Target, a DUF411 domain-containing protein from Azospirillaceae: MRTDAMRSFKTLALALALTTPAGAFAATLHKTPGCGCCEDHAEHLRQNGIAVTSVESPDLDRLRAAHGVPEELVGCHMLEIDGYVVEGHVSARTIKRLLAERPAVKGISMPGMPTGSPGMGGPKTEPFVIHSFGGADGQAVYEVE

Starting binder, an antibody Fv: VH: EVQLVESGGGLIQPGGSLRLSCVVSGFTVSKNVMSWIRQAPGKGLEWVSVIRLNGGTSYADSVKGRFTISRDSSQNTLYLQMNSLRAEDTAVYYCARSGTKIDAWGQGTLVTVSS VL: DIQMTQSPSPLSASVGDRVTITCQASQDIILFLNWYQQKPGKAPKLLIHDADILEAGVPSRFSGSGSGTDFTFTISSLQPEDIATYYCQQTSSDSYTFGGGTKVEIK

Co-folded model of the target and the binder:
């Protein structure tokens, strides 16, 4: 990395993290334009102590590929938090487990948009399986909600 | 059967150093979040340190810069290196399997810091 | 570090009494609070995790409630074997701080 543009980009990302209140986790949620359930999920996270900034990303699939999200684990949106990638409607509880345990993985995913998951309407009718990815063991079940 | 066995406690003068060991069986130390918790005689529990799955560590403010948590997967052992010991570090030190909850504890090893 | 304030300490009650212990966090910890029982000369034992989830094998007379900063631990009918010190613990942050403990004694 030898360009001033790369240094400026990294500096901007750090400045956003510095505005986070003490004791809160700062996160960036990448969503497609007009995603209501994405914003409802962001509000769930905010109410549970995660300071979320929502960013519209029209080419979200390219961003997922750059962050190593496997195609079979694609969910609704992508969260970046404290060095981890969280794909889909993962609960604040599971995200807090991730940050407490800090497994040697790239991230976790709840694929799709399961009914009753955080930010989605309707009743919960099935267990929510959250997968880890980008670790030495490949993909594995991380949590069942 | 899950077991955690602490050792290395004893009497030490202020300013001294000790290294505590915790040999675990029934699970792999590097595949679990591990903590040290201490309890001064007649007092409450105090969390001391944690080592997480990726090797990241955190410490209580009272011990930062003086204590170091580490692990050795080949010996299935957790360690606590304690430097610059003070009288207020006198406690029973517990090894624990942790994470979002502590579901396994050792029986503890006594560290006494006295001149 | 998040401070955990626990009350009362100590507590005396009769067999059959409802016992209530409170725990207050210095900041919002949502539901990430555990309760432990420690009998004299023993290591602590986990009773309740995530505010209100009872560990397997723990008697149903034990319960927990609360969220945010204020949490309650209840023994619905105190038994002689419940003589112990009870601790709350937060796991919301990078530190895992404990409350000061509540020693429960039988009158």
């Amino acid at each position: 990395m030898r360009t001033d543009a790369m240094r400026s980009f990294k500096t901007l990302a750090l400045a956003l993290a510095l505005t986070t209140p003490a004791g809160a986790f700062a996160a960036t949620l990448h969503k497609t334009p007009g995603c209501g359930c994405c914003e409802d999920h962001a509000e769930h996270l905010r109410q549970n102590g995660i300071a979320v900034t929502s960013v519209e990303s029209p080419d979200l699939d390219r961003l997922r590929a750059a962050h190593g999200v496997p195609e079979e684990l694609v969910g609704c949106h992508m969260l970046e938090i404290d060095g981890y990638v969280v794909e889909g409607h993962v609960s604040a509880r599971t995200i807090k487990r991730l940050l407490a345990e800090r497994p040697a993985v790239k991230g976790i995913s709840m694929p799709g948009m399961p009914t009753g998951s955080p930010g989605m309407g309707g009743p919960k009718t099935e267990p929510f399986v959250i997968h880890s990815f980008g670790g030495a063991d490949g993909q594995a079940v991380y949590e069942v909600e | 059967e899950v077991q955690l066995v602490e050792s290395g406690g004893g009497l030490i003068q202020p300013g001294g150093s000790l290294r505590l060991s915790c040999v675990v069986s029934g699970f792999t130390v590097s595949k679990n979040v591990m903590s040290w918790i201490r309890q001064a005689p007649g007092k409450g529990l105090e969390w001391v340190s944690v080592i997480r799955l990726n090797g990241g560590t955190s410490y209580a403010d009272s011990v930062k810069g003086r204590f170091t948590i580490s692990r050795d997967s080949s010996q299935n052992t957790l360690y606590l290196q304690m430097n610059s010991l003070r009288a207020e570090d006198t406690a029973v030190y517990y090894c624990a399997r942790s994470g979002t909850k502590i579901d396994a504890w050792g029986q503890g090893t006594l560290v006494t810091v006295s001149s | 570090d998040i401070q955990m304030t626990q009350s009362p300490s100590p507590l005396s009650a009769s067999v059959g009494d409802r016992v209530t212990i409170t725990c207050q966090a210095s900041q919002d910890i949502i539901l990430f609070l555990n309760w432990y029982q420690q009998k004299p000369g023993k290591a602590p034992k986990l009773l309740i995790h995530d505010a209100d989830i009872l560990e397997a094998g723990v008697p149903s007379r034990f319960s927990g409630s609360g969220s945010g900063t204020d949490f309650t631990f209840t023994i619905s009918s105190l038994q002689p074997e419940d003589i112990a010190t009870y601790y709350c613990q937060q796991t919301s942050s990078d530190s895992y701080t404990f409350g000061g403990g509540t020693k429960v004694e039988i009158k």

The site of interest centered on a helical stretch of the target bearing R93, K96, R97, L99, A100 and E101, and on the loop that follows it, R102, P103 and A104. Nearby lay the loop residues G23, F25 and D82 and the strand residue Y84. All structures and outcomes here were predicted by a model, and none was verified by experiment.

Binder residues carry H: or L: for the heavy or light chain, numbered sequentially along each; residues without a prefix belong to the target. Each round edited the reference, meaning the best design so far. At first this was the starting binder, which the model could not place on the target with confidence.

## Round 1: H:R52L/H:K101A

Weaker binding was computed for H:R52L/H:K101A. The edits replaced positive side chains in CDR-H2 and CDR-H3 with nonpolar ones. Neither design had a reliable pose, so no contact could explain the decline, and both edits were dropped.

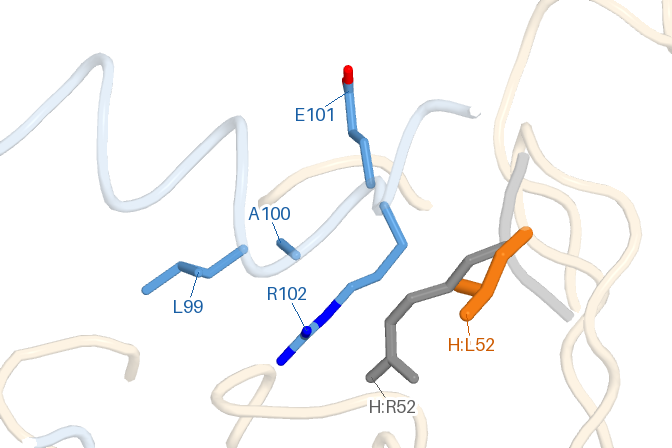
H:R52L near target L99, A100, E101 and R102, with the old side chain in gray, the new one in orange and target residues in blue. The close-ups each come from a single predicted structure, whose polar contacts are dashed; the description keeps to bonds found in a majority of the models.

## Round 2: L:I30R

Once the binder acquired L:I30R, the complex was predicted to be less stable. A branched hydrophobic residue in CDR-L1 became long and positively charged. The binder's placement remained uncertain, leaving the cause open, and the reference stood.

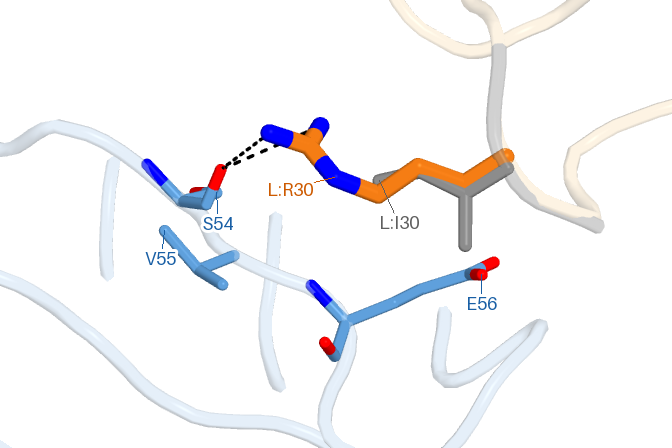
L:I30R near target S54, V55 and E56, with the old binder laid onto the new pose.

## Round 3: H:N54G/L:I30T

The binder carrying H:N54G/L:I30T underperformed the reference in predicted binding. Glycine removed an amide from CDR-H2, while threonine made the CDR-L1 position smaller and more polar. With still no dependable pose to interpret, neither edit could be singled out, and neither was kept.

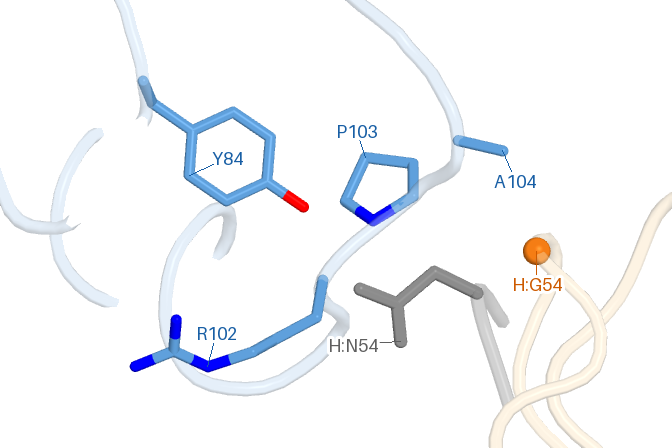
H:N54G near target Y84, R102, P103 and A104.

## Round 4: H:G99H/L:I30A

H:G99H/L:I30A rendered the binder far more potent in modelled binding. A well-defined pose appeared for the first time. In CDR-H3, where glycine had offered no side chain, H:H99 rested against E101 and hydrogen-bonded to it. In CDR-L1, the small L:A30 packed against N48.

A histidine ring can donate a hydrogen bond to a carboxylate, and replacing glycine can also stiffen a loop. Alanine may have fitted where larger residues did not. Since the edits came together, the credit could not be divided, and both entered the new reference.

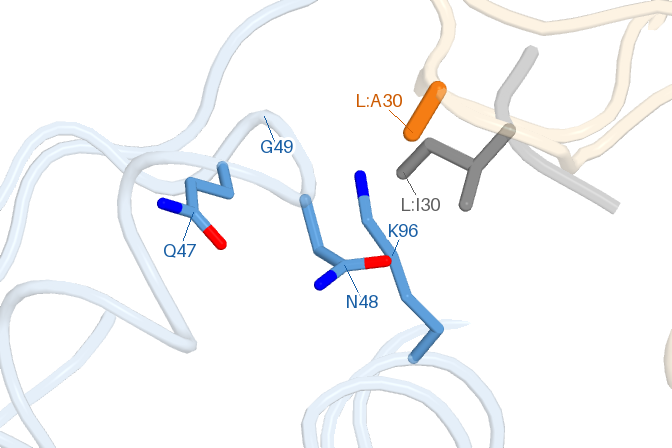
L:I30A near target Q47, N48, G49 and K96.

## Round 5: L:I29N

With L:I29N in place, the target was predicted to be engaged better than by the reference. The isoleucine in CDR-L1 had made no lasting contact, whereas L:N29 lay against G23 and formed a backbone-to-backbone hydrogen bond with it.

The pose also shifted. L:L31 settled against F25, K96 and L99, while L:A30 left N48, L:S93 left G23, and L:D94 lost a salt bridge to R102. Because the new hydrogen bond used only backbone atoms, asparagine probably helped by changing how the loop sat, bringing the leucine onto a greasy patch. The edit was carried forward.

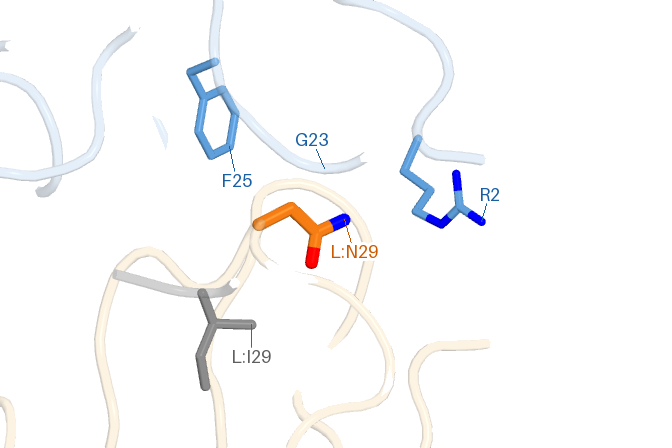
L:I29N near target R2, G23 and F25, with the old binder laid onto the new pose.

## Round 6: L:I53Q

L:I53Q seemed to leave predicted affinity about where it was. The isoleucine in CDR-L2 had only grazed R93, and the glutamine made no persistent contact. This position at the rim apparently contributed little with either side chain, and the reference was retained.

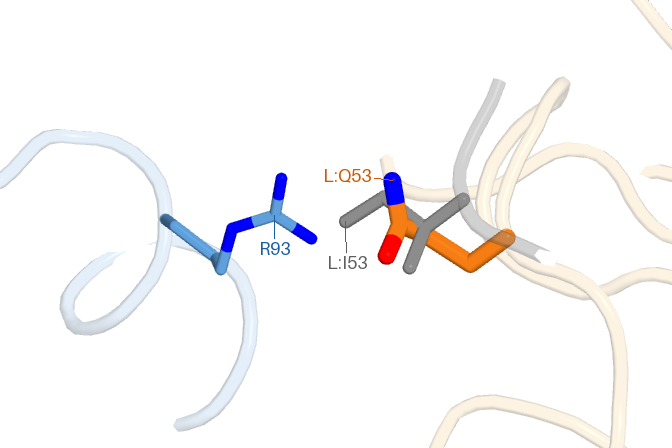
L:I53Q near target R93.

## Round 7: H:H99S

For H:H99S, computed binding was essentially unaltered. Serine still packed against E101 but lacked the histidine's hydrogen bond, and L:F32 picked up contact with R93. That hydrogen bond was therefore either dispensable or compensated for, a reason not to attribute the gain of round 4 to it alone. Histidine stayed in the reference.

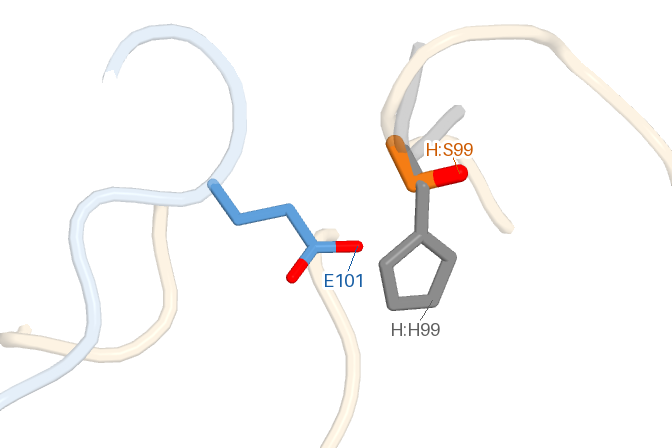
H:H99S near target E101.

## Round 8: L:L31Y/L:F32V/L:D50H/L:T91P

Given L:L31Y/L:F32V/L:D50H/L:T91P, the complex was expected to be far less stable. The model could no longer settle on a pose. In the reference, L:L31 had nestled among F25, K96, L99 and A100, L:F32 had lain against K96 and R97, and L:D50 had formed a salt bridge with R93. L:T91, in CDR-L3, had merely brushed A100.

The edits enlarged the leucine, removed an aromatic face suited to long lysine and arginine side chains, took away a complementary charge and constrained the backbone with proline. Any of these could have done the damage, and all were discarded.

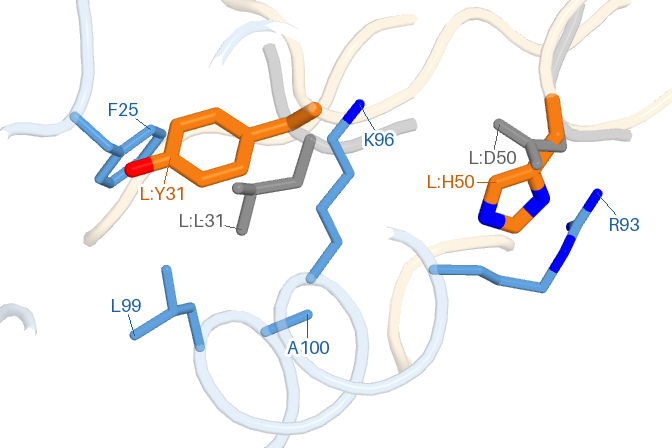
L:L31Y and L:D50H near target F25, R93, K96, L99 and A100, with the variant laid onto the earlier design's pose.

## Round 9: H:R52Y/L:D94Y

The variant with H:R52Y/L:D94Y fell far short of the reference in predicted binding. H:R52 had hydrogen-bonded to the backbone of A100 and packed along E101 and R102, while L:D94 in CDR-L3 had no stable contact. With both tyrosines installed, the pose became uncertain, so their own contacts could not be judged. The reference did not change.

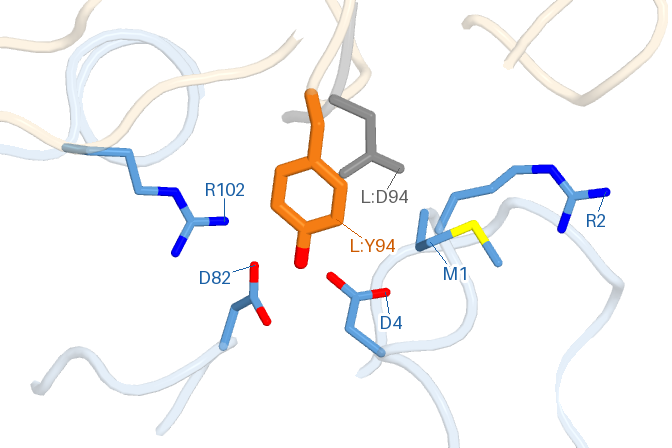
L:D94Y near target M1, R2, D4, D82 and R102, with the variant laid onto the earlier design's pose.

## Round 10: L:D94N

L:D94N made the binder far less potent in the model. Although asparagine is nearly the same shape as aspartate, and the aspartate had held no steady contact, the defined pose was lost. The contacts did not explain this. Charge or loop conformation may have mattered in this background, and the edit was rejected.

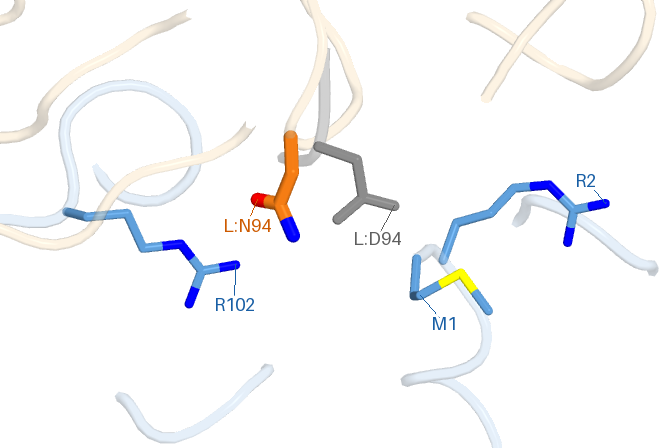
L:D94N near target M1, R2 and R102, with the variant laid onto the earlier design's pose.

## Round 11: H:R52Y/H:K101E

With H:R52Y/H:K101E, predicted engagement of the target was worse than the reference's. H:Y52 packed against A100, E101 and R102, without arginine's hydrogen bond to the backbone. H:E101 formed a salt bridge with R97, where the lysine had made no consistent contact.

However, the pose moved. H:H99 gave up its hold on target E101 and touched A100 instead, and H:T100 left R97, while L:A30 reached N48 and L:F32 reached R93. The new contacts apparently did not repay those lost, so even with an added salt bridge the pair was set aside.

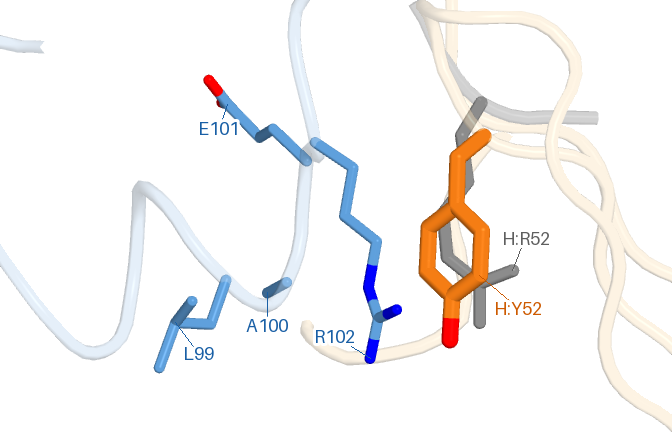
H:R52Y near target L99, A100, E101 and R102.

## Round 12: H:L53V

Predicted affinity appeared lower after H:L53V. The leucine in CDR-H2 had packed against E101 and P103, with a backbone-to-backbone hydrogen bond to E101. Valine kept that bond and the P103 contact but no longer packed against E101, and L:N29 lost its packing on G23. The shorter side chain probably lacked the reach to cover both neighbors, and leucine was retained.

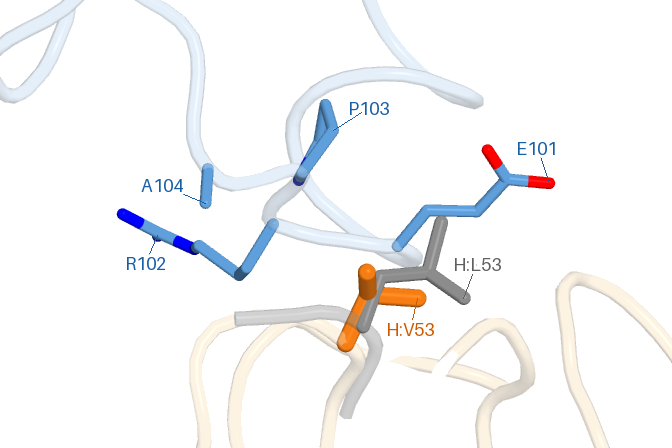
H:L53V near target E101, R102, P103 and A104.

## Round 13: H:R52N/L:L31H/L:T91G/L:D94L

Much weaker binding was computed for H:R52N/L:L31H/L:T91G/L:D94L. No trustworthy pose remained. The edits shortened the residue lying along E101 and R102, put a polar ring where L:L31 had met F25 and L99, and altered CDR-L3 at positions with little or no direct contact. Disrupted packing was a plausible cause, but it could not be assigned to one edit, and none was kept.

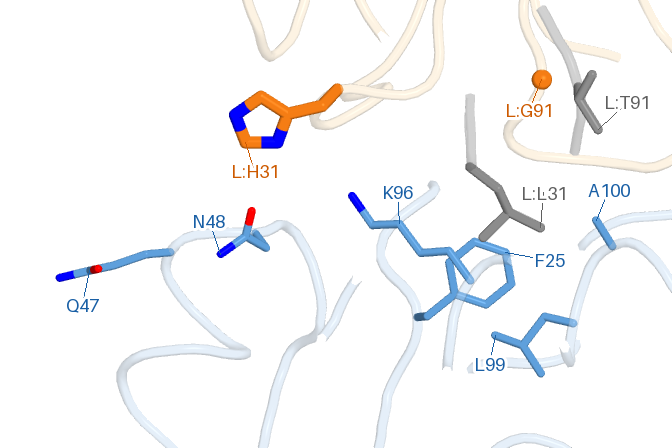
L:L31H and L:T91G near target F25, Q47, N48, K96, L99 and A100, with the variant laid onto the earlier design's pose.

## Round 14: H:R52A

On acquiring H:R52A, the binder was predicted to form a far less stable complex. Alanine could supply neither arginine's hydrogen bond to A100 nor its long surface against E101 and R102, and the binder lost its defined placement. Since tyrosine had supported a pose without that hydrogen bond in round 11, bulk seemed the more basic need. The reference stood.

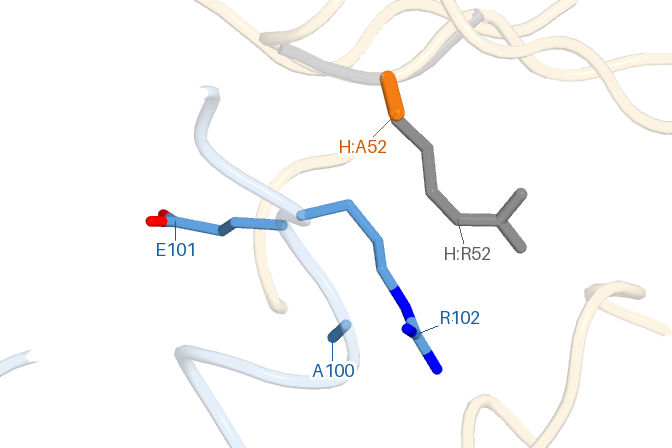
H:R52A near target A100, E101 and R102, with the variant laid onto the earlier design's pose.

## Round 15: H:L53H

The design bearing H:L53H greatly underperformed the reference in modelled binding. Leucine's contacts with E101 and P103 gave way to an uncertain pose. Taken with the valine result, this suggested that the spot needed both reach and a flexible, nonpolar shape, which a flat polar ring lacks. The edit was dropped.

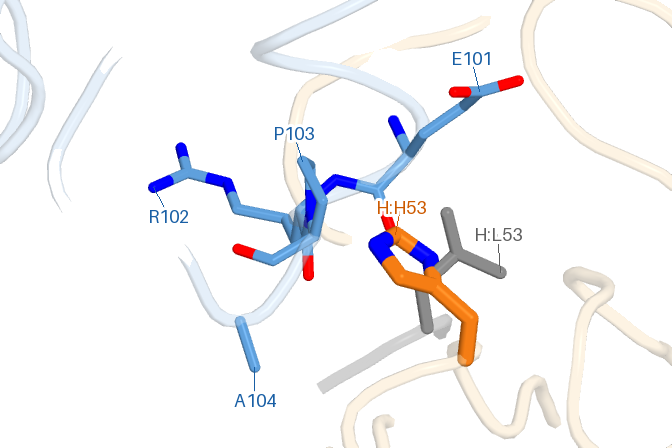
H:L53H near target E101, R102, P103 and A104, with the variant laid onto the earlier design's pose.

## Round 16: H:T28N/H:R52Y/L:T91M/L:D94Y

H:T28N/H:R52Y/L:T91M/L:D94Y rendered the binder more potent in predicted binding. H:Y52 traded arginine's hydrogen bond for packing across A100, E101 and R102. L:Y94, unlike the aspartate, lay against R102 and hydrogen-bonded to it, and L:F32 gained contact with A100. Tyrosine suits an arginine partner, offering a ring to lie against and a hydroxyl to bond with.

Yet the same two tyrosines had fared very poorly in round 9. The difference lay in H:T28N, in CDR-H1, and L:T91M, although neither new residue contacted the target steadily. One or both presumably acted indirectly, perhaps by positioning loops. All four edits were carried forward.

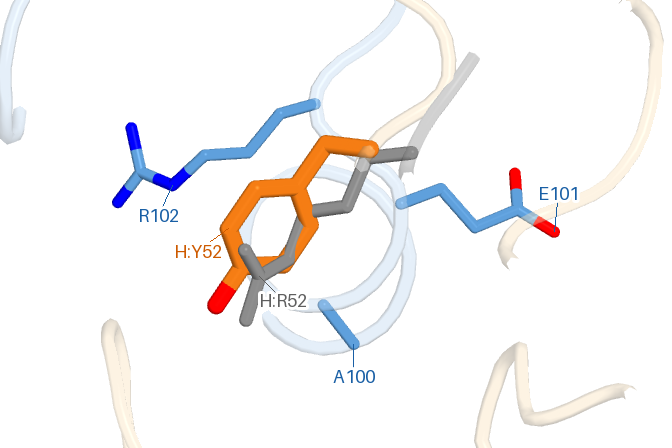
H:R52Y near target A100, E101 and R102.

## The resulting design

The best design overall came from round 16: VH: EVQLVESGGGLIQPGGSLRLSCVVSGFNVSKNVMSWIRQAPGKGLEWVSVIYLNGGTSYADSVKGRFTISRDSSQNTLYLQMNSLRAEDTAVYYCARSHTKIDAWGQGTLVTVSS VL: DIQMTQSPSPLSASVGDRVTITCQASQDNALFLNWYQQKPGKAPKLLIHDADILEAGVPSRFSGSGSGTDFTFTISSLQPEDIATYYCQQMSSYSYTFGGGTKVEIK

It combined H:T28N/H:R52Y/H:G99H with L:I29N/L:I30A/L:T91M/L:D94Y. Its interface was modelled with confidence, and its predicted binding far exceeded that of the starting binder.

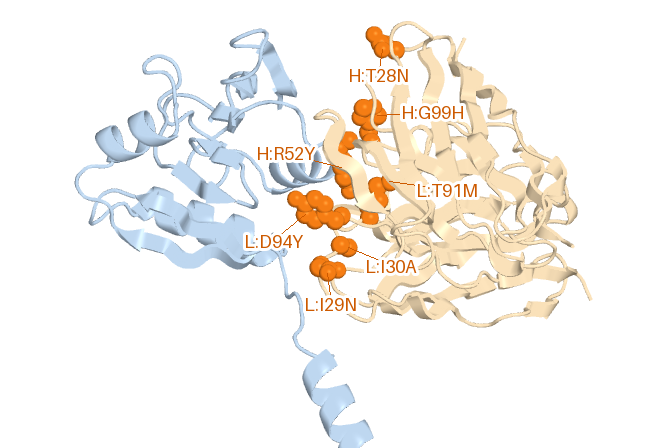
The whole final complex, with the target in pale blue, the binder in pale orange and side chains that differ from the start as orange spheres.

## What the target wanted from a binder

The predictions favored a close grip on the end of the helix and the following loop. H:L53 and H:N54 hydrogen-bonded backbone to backbone with E101 and R102, and also covered P103 and A104. H:V33 and H:H99 flanked E101, with serine about as good as histidine. Position H:52 called for a large side chain and H:53 for leucine. R102 was met by H:Y52, L:Y94 and the small polar L:S93, which also bonded to D82, but the tyrosine pair paid off only alongside H:T28N/L:T91M.

Along the helix, the favored designs placed hydrophobic L:L31 against F25, K96, L99 and A100, aromatic L:F32 and the smaller H:T100 against R97, and acidic L:D50 opposite R93. These were never edited singly, so their individual worth remained an inference. Asparagine was preferred to isoleucine at L:29, and alanine at L:30 accompanied the first defined pose.

The predictions argued against small residues at H:52, valine or histidine at H:53, asparagine at L:94, and remodelling the light chain's contacts wholesale. They also warned against trading established packing for a new salt bridge, or assuming that a residue without target contacts was free to change.